A shallow protein surface made of flexible loops and exposed strands poses a chemical problem: a binder must cover nonpolar side chains while replacing the hydrogen bonds that nearby polar groups make with water. Here that surface belongs to a cystatin domain-containing protein from Durocryptodira, and the binder is a nanobody. All structures and binding effects described are computed, and none has been measured.

Target sequence: MSSMGGWSETLDATRKVQVIADEVKPQLEEKDKKPYPVFVAIKYRSQMVAGTNYLIKVSVSNSNDECVHLKVFQSLPHEKKGPSLTSYETGKTKNDPLEPF

Starting nanobody: QVQLVETGGGLVQAGGSLRLSCAASGNISSIIQSGWFRQAPGKQRELVAAITSSGSTDYADSVKGRFTISRDNTKGSVYLQMNSLKPEDTAVYYCAALANSSGIPDPIYWGRGTQVTVSS

The predicted pose of the binder on its target:
């Protein structure tokens, strides 16, 4: 089955992953119709396509373990396009696995 | 930085086989996924096969059952065995490696490519 193929293991988010999350944050806020004043990437996975797909777990609360999962596409560098939010899942927790969607 | 060098391309008759090799050098411990892409004239570059550091593989539907990706953990080399080649497999084949790094974004390193031409 191809839905799980080509994804990396889950890794700790780095500064670069936080930058990607921040670049798609306005897209999430527009689609979900709410602000996200707390927005801290904590885990991610990546997939090679013609570009890179990312799954990013973002902590959205300082007071509980609420997370959102983002699916983000980044085109090849020579195309000079920013990352695009493909889809997202709300209502996640820090312990929910980052599964492809 | 990671450098990738492809070898093994060439001209082959339909039905034939080729084996592509990709040698990696530099910070190879940062590589979390390797793969082969191809690009025919006038077409977009497409994923052919990918392999993770844990050995999980994925293939484009058009090559499934005919192509096999593998790695040599000792040498850090990645291979693409291409069997039952068809003229539509004609393309420049690129080795690619996705690395985990502090850079923005996660860098994908590309080889220069190797031409595969399948004659009818």
């Amino acid at each position: 089955m191809s839905s799980m193929g080509g994804w990396s293991e889950t890794l700790d988010a780095t500064r670069k992953v936080q930058v990607i999350a921040d670049e798609v944050k306005p897209q999430l806020e527009e689609k979900d119709k709410k602000p996200y004043p707390v927005f801290v990437a904590i885990k991610y996975r990546s997939q090679m396509v013609a570009g890179t797909n990312y799954l990013i777990k973002v902590s959205v609360s300082n007071s509980n373990d609420e997370c959102v999962h983002l699916k983000v596409f980044q085109s090849l560098p020579h195309e000079k396009k920013g990352p695009s939010l493909t889809s997202y899942e709300t209502g996640k927790t820090k312990n929910d696995p980052l599964e492809p969607f | 930085q990671v450098q990738l060098v492809e070898t093994g391309g060439g001209l082959v008759q339909a039905g034939g086989s080729l084996r592509l090799s990709c040698a990696a050098s530099g910070n190879i411990s940062s590589i979390i996924q390797s793969g082969w892409f191809r690009q025919a004239p006038g077409k977009q570059r497409e994923l052919v096969a990918a392999i993770t550091s844990s050995g999980s593989t994925d293939y484009a539907d058009s090559v499934k059952g005919r192509f096999t990706i593998s790695r040599d953990n000792t040498k850090g080399s990645v291979y693409l065995q291409m069997n039952s080649l068809k003229p539509e497999d004609t393309a420049v084949y690129y080795c690619a490696a996705l690395a985990n790094s502090s850079g923005i974004p996660d860098p994908i390193y590309w080889g220069r490519g190797t031409q595969v031409t399948v004659s009818s």

Numbering runs sequentially along each chain rather than following an antibody scheme. Mutations are always in the nanobody, and each trial is compared with the baseline, the best design so far.

Trial 1 changes threonine 52 to serine in CDR2 and isoleucine 108 to tyrosine in CDR3. The starting design has no reliable docked arrangement, so neither original residue has assignable contacts. Predicted affinity rises, and the pair becomes the baseline. Ser52 hydrogen-bonds to the backbone of target Trp7, while Tyr108 lies against target Met48, Gly51 and Leu76 and bonds to the Gly51 backbone. Tyrosine's nonpolar ring and polar tip plausibly suit this loop, but the two contributions cannot be separated.

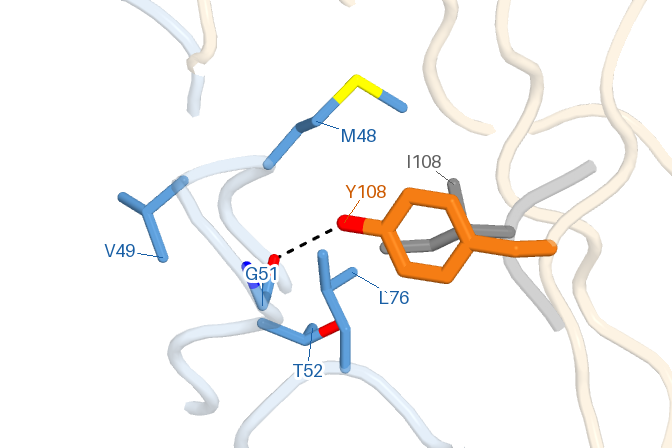
Isoleucine 108 to tyrosine near target Met48, Gly51 and Leu76, with the old side chain gray, the new one orange and target residues blue. Only one of the repeated predictions is pictured each time, with dashes for its possible hydrogen bonds; only those that persist from model to model count as bonds in the text.

Trial 2 combines leucine 98 to tyrosine with asparagine 100 to serine, both in CDR3. Leu98 grazes target Ser46, Met48 and Thr52; Asn100 rests on target Leu11 and hydrogen-bonds to Tyr44. Predicted binding is weaker, and both are discarded. Tyr98 gains packing and a hydrogen bond with target Tyr54, and nanobody Phe37 meets target Val49. However, Ser100 only brushes Tyr44, and nanobody Asp106 leaves target Pro77. Serine may be too short to replace asparagine, although either mutation could be responsible.

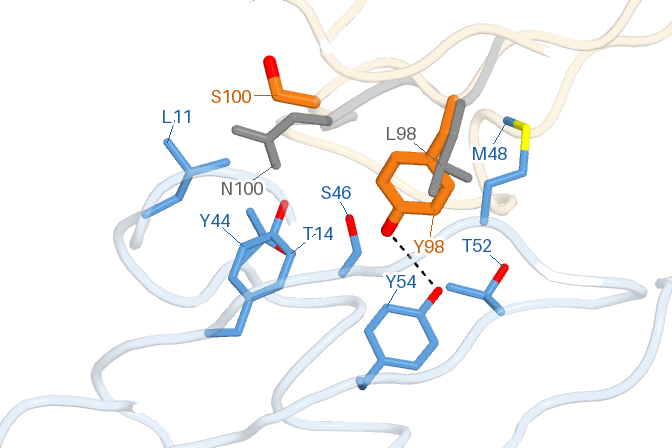
Leucine 98 to tyrosine and asparagine 100 to serine, with target Leu11, Tyr44 and Tyr54.

Trial 3 changes asparagine 100 to lysine and tyrosine 108 to isoleucine, replacing the residues that engage target Leu11 and Tyr44 and the patch around Met48. The design underperforms in silico and is dropped. No dependable pose remains, possibly because two hydrogen-bonding anchors are altered at once.

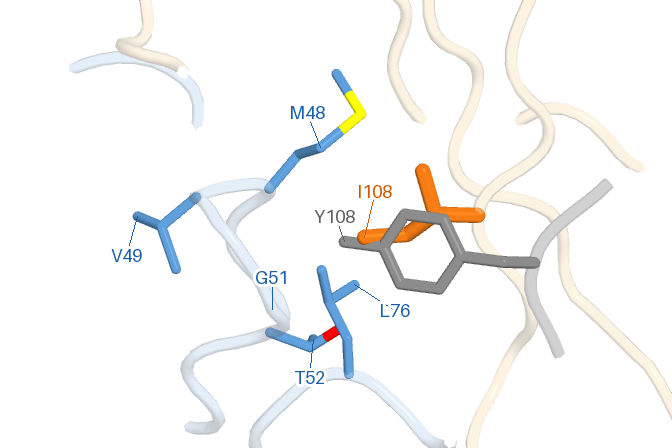
Tyrosine 108 to isoleucine, with target Met48, Gly51 and Leu76.

Trial 4 tests tyrosine 108 to histidine, putting a smaller ring at the position that touches target Met48, Gly51 and Leu76. Predicted affinity falls, so tyrosine stays. His108 keeps only the Leu76 contact. Elsewhere, nanobody Ala50 and Asp106 lose their packing, while Gln33, Phe37 and Ala96 gain contacts. Reduced coverage of the loop may contribute, but these mixed changes leave the cause uncertain.

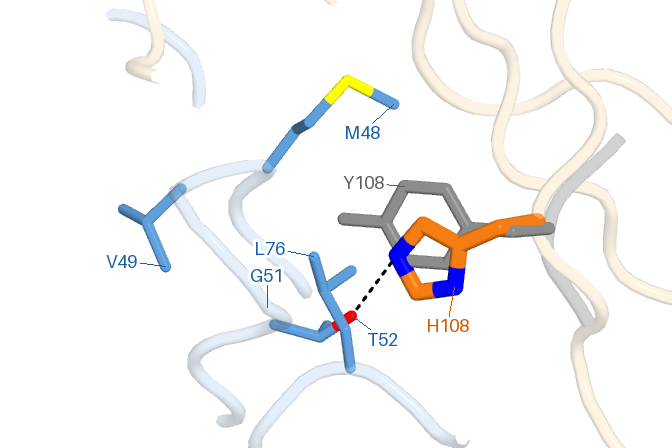
Tyrosine 108 to histidine, with target Met48, Gly51 and Leu76.

Trial 5 changes aspartate 106 to arginine at a CDR3 position lying against target Pro77. The result is a poorer predicted binder and is set aside. The complex can no longer be modelled with confidence. Arginine's bulk may not fit, or its positive charge may be unwelcome on a face bearing target Arg15 and Lys16.

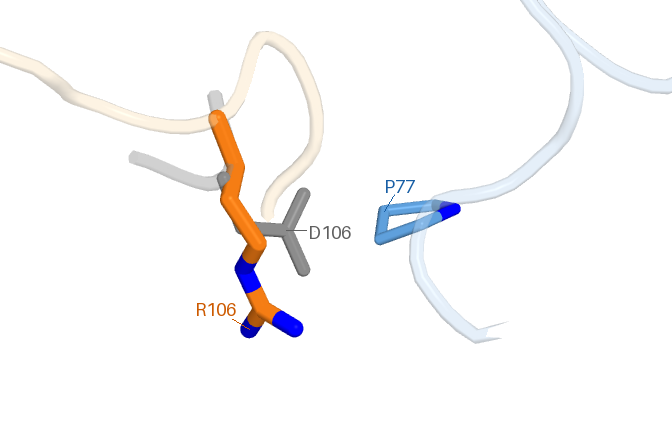
Aspartate 106 to arginine beside target Pro77.

Trial 6 introduces asparagine 100 to aspartate, adding charge to the residue that contacts target Leu11 and Tyr44. Predicted affinity is essentially unchanged, and the baseline stands. Asp100 preserves both interactions, and nanobody Gln33 adds a bond to the backbone of target Ser46. Similar shape and a shared ability to accept hydrogen bonds probably make the two residues interchangeable here.

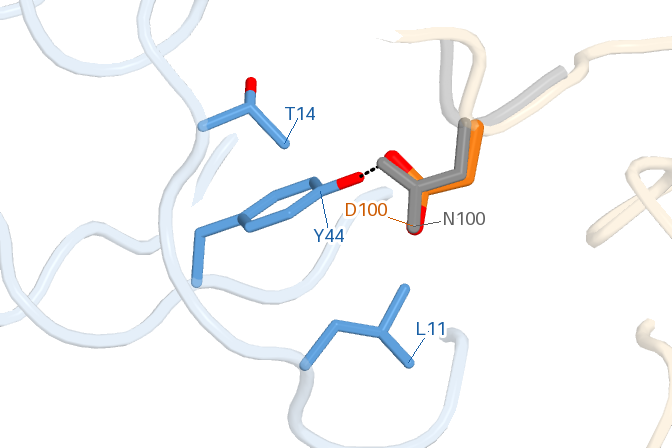
Asparagine 100 to aspartate, with target Leu11, Thr14 and Tyr44.

Trial 7 pairs serine 102 to aspartate with tyrosine 108 to aspartate in CDR3. Ser102 skims target Thr14, Arg15 and Lys16, whereas Tyr108 covers Met48, Gly51 and Leu76. The pair performs comparably to the baseline in silico and is not adopted. Asp102 has no persistent partner, Asp108 merely grazes target Lys16 and Thr52, and nanobody Gln33 and Asp106 lose packing. The contacts do not explain this tolerance; attraction to the target's nearby basic residues might offset the losses.

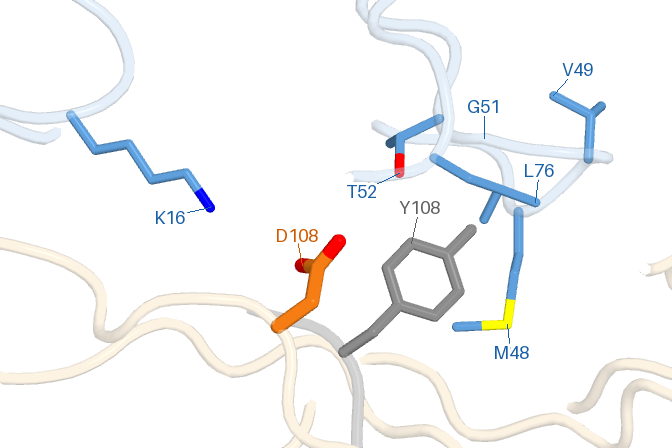
Tyrosine 108 to aspartate, with target Lys16, Met48, Thr52 and Leu76.

Trial 8 changes leucine 98 to phenylalanine, enlarging a side chain in slight contact with target Ser46, Met48 and Thr52. Predicted binding holds level, and leucine is retained. Phe98 settles against target Ser46, Thr52 and Tyr54, so a ring evidently fits, but covering this fairly polar strand surface seems to earn little.

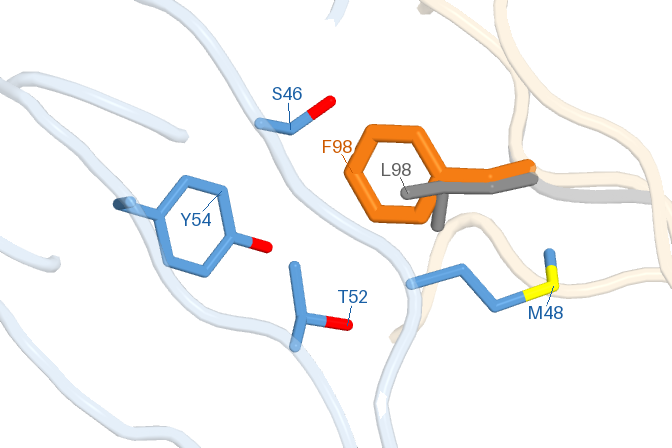
Leucine 98 to phenylalanine, with target Ser46, Thr52 and Tyr54.

Trial 9 makes the mutation tyrosine 108 to lysine, again at the contact with target Met48, Gly51 and Leu76. Predicted affinity falls sharply, and lysine is rejected. No credible pose is found. Since aspartate is tolerated here in trial 7, albeit with a second mutation, loss of the ring seems an incomplete explanation; repulsion from target Lys16 may add to it.

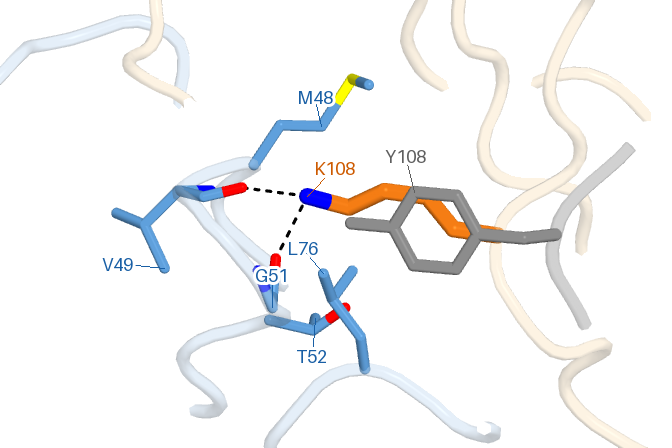
Tyrosine 108 to lysine, with target Met48, Gly51 and Leu76.

Trial 10 changes serine 53 to threonine in CDR2, where the serine hydrogen-bonds to target Glu9. Predicted binding is much the same, leaving the baseline in place. Thr53 makes no lasting target contact, which suggests that the original bond contributes little.

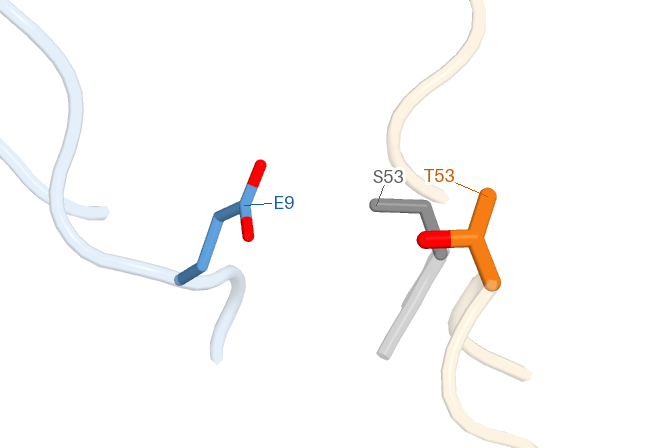
Serine 53 to threonine near target Glu9.

Trial 11 replaces the same partner of target Glu9, this time serine 53 to histidine. Predicted affinity shows no appreciable shift, and serine remains. His53 also lacks a stable contact. Water may satisfy Glu9 about as well as the nanobody does.

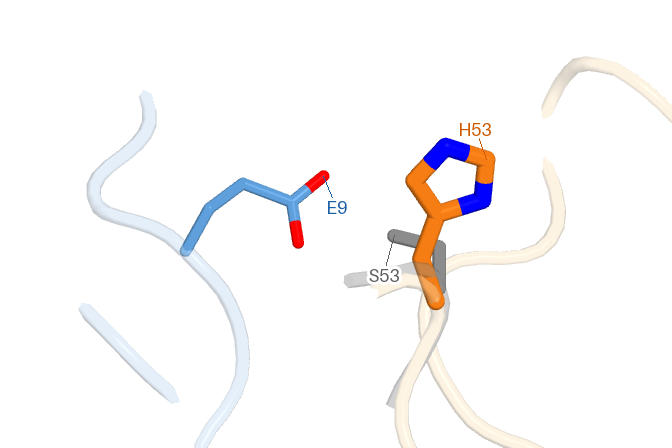
Serine 53 to histidine near target Glu9.

Trial 12 changes serine 52 to tryptophan at the CDR2 residue that bonds to the backbone of target Trp7. This is a far poorer predicted binder and is abandoned. The model yields no trustworthy pose. The indole removes the hydroxyl and probably crowds the target's N-terminal segment where it approaches CDR2.

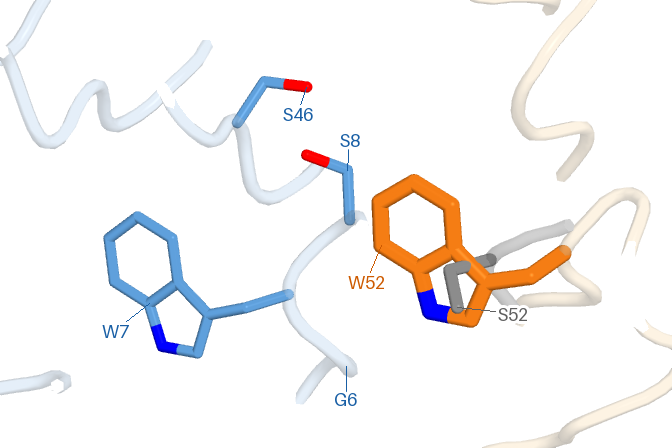
Serine 52 to tryptophan, with target Gly6, Trp7 and Ser8.

Trial 13 combines serine 34 to leucine in CDR1 with serine 54 to leucine in CDR2. These serines lightly touch target Met48 and Trp7, respectively. Predicted affinity stays about level, and neither mutation is kept. Leu34 still only grazes Met48, Leu54 leans on target Glu9, and nanobody Ile32 reaches target Ser8. The added packing involves polar partners, which may offer little hydrophobic benefit.

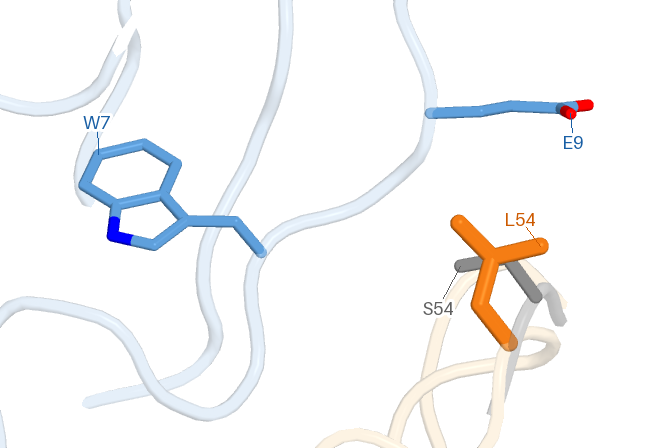
Serine 54 to leucine, with target Trp7 and Glu9.

Trial 14 shortens a CDR1 residue, glutamine 33 to asparagine. Gln33 hydrogen-bonds to the backbones of target Gly6, Gln47 and Met48 and lies against the latter two. Predicted binding is much stronger, and this becomes the baseline. Asn33 keeps the Gly6 bond and Met48 packing, but now rests on target Ser46, bonding to both its backbone and side chain. Nanobody Leu47 and Asp58 gain contact with target Met1, and Ser52 with target Ser8, while nanobody Ala50 leaves Met48. The shorter, less flexible amide probably bridges the strand and N-terminal segment more snugly, letting neighboring residues close in.

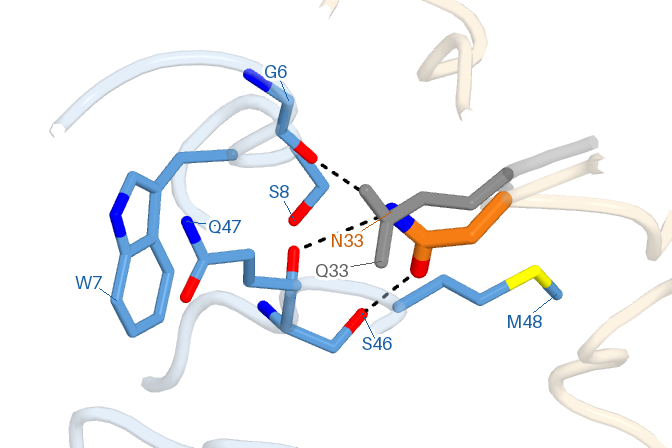
Glutamine 33 to asparagine, with target Gly6, Ser46, Gln47 and Met48.

Trial 15 changes alanine 96 to isoleucine at the base of CDR3, where alanine just reaches target Met48. The mutation is expected to reduce affinity and is not retained. Ile96 presses against Met48, but nanobody Tyr108 loses its Met48 packing and Gly51 backbone bond, bonding instead to target Thr52. The branched side chain appears to displace a better-placed neighbor.

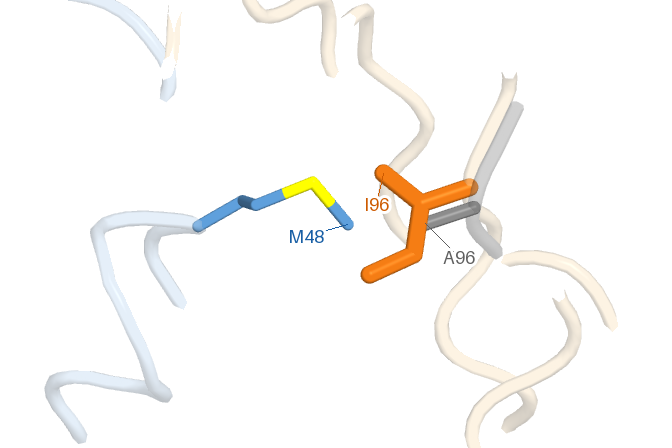
Alanine 96 to isoleucine beside target Met48.

Trial 16 introduces proline 105 to glutamate, at a CDR3 position marginally in contact with target Lys16. The design outperforms the baseline in silico and replaces it. Glu105 still only brushes Lys16, while nanobody Ile104 now lies against target Arg15. No salt bridge is evident, so the benefit may come from longer-range attraction or from freeing the loop of proline's constraint.

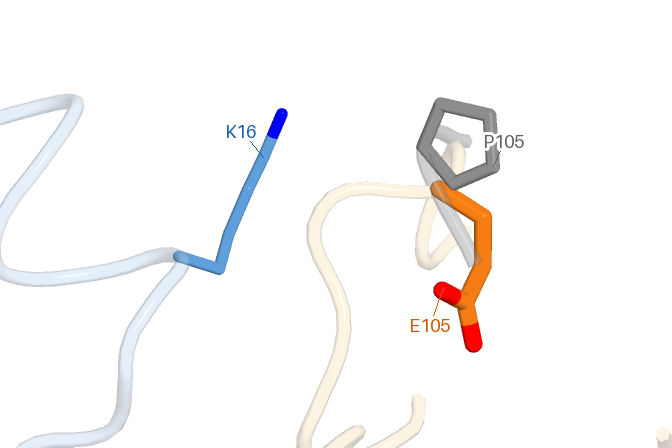
Proline 105 to glutamate near target Lys16.

Trial 17 pairs isoleucine 32 to leucine in CDR1 with aspartate 106 to proline in CDR3. Ile32 sits against target Leu11 and Tyr44, and Asp106 against target Pro77. Predicted affinity falls, and both are discarded. Leu32 keeps its partners, but Pro106 has no consistent contact. Nanobody Ser52 and Ile104 lose their packing on target Ser8 and Arg15, although Ser102 gains target Thr14. Proline may distort CDR3 as well as removing a negative charge, but its effect is not isolated.

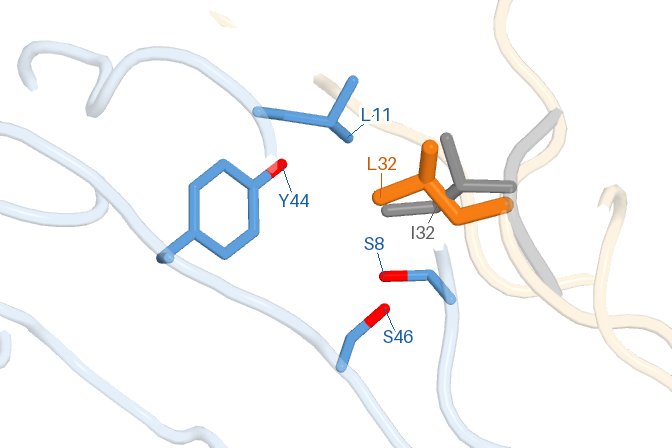
Isoleucine 32 to leucine, with target Leu11, Tyr44 and Ser46.

The best design is therefore that of trial 16, carrying glutamine 33 to asparagine, threonine 52 to serine, proline 105 to glutamate and isoleucine 108 to tyrosine. It is a far better predicted binder than the start and has a confidently modelled interface.

Final nanobody: QVQLVETGGGLVQAGGSLRLSCAASGNISSIINSGWFRQAPGKQRELVAAISSSGSTDYADSVKGRFTISRDNTKGSVYLQMNSLKPEDTAVYYCAALANSSGIEDPYYWGRGTQVTVSS

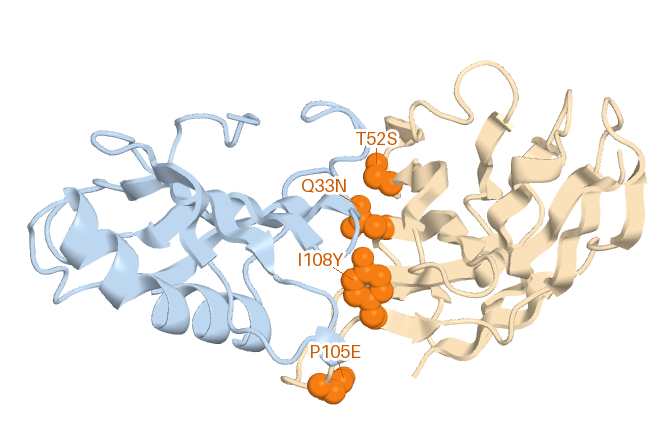
The final complex, with the target pale blue, the nanobody pale orange and side chains that differ from the start as orange spheres.

The predictions favor a binder that holds the target's N-terminal segment with compact polar residues and surrounds the Met48 region with nonpolar ones. Asn33 gives the clearest single gain, linking target Gly6 and Ser46. In CDR2, Ser52 bonds to the target backbone at Trp7, and Ser56 and Thr57 to that at Gly6. Nanobody Phe37, Leu47, Ala96 and Tyr108 enclose target Met48, with Tyr108 also bonding to the Val49 and Gly51 backbones and joining nanobody Trp110 against target Leu76. Nanobody Ile32 covers target Leu11 and Tyr44, and position 100 suits asparagine or aspartate as a partner for Tyr44.

In CDR3, the predictions favor glutamate at 105 and keeping aspartate at 106, consistent with the basic character of target Arg15 and Lys16. Position 53 is permissive, and extra packing from 54 or 98 brings no evident gain. The features to avoid are a large side chain at 52, added bulk at 96, histidine at 108, and positive charge at 106 or 108.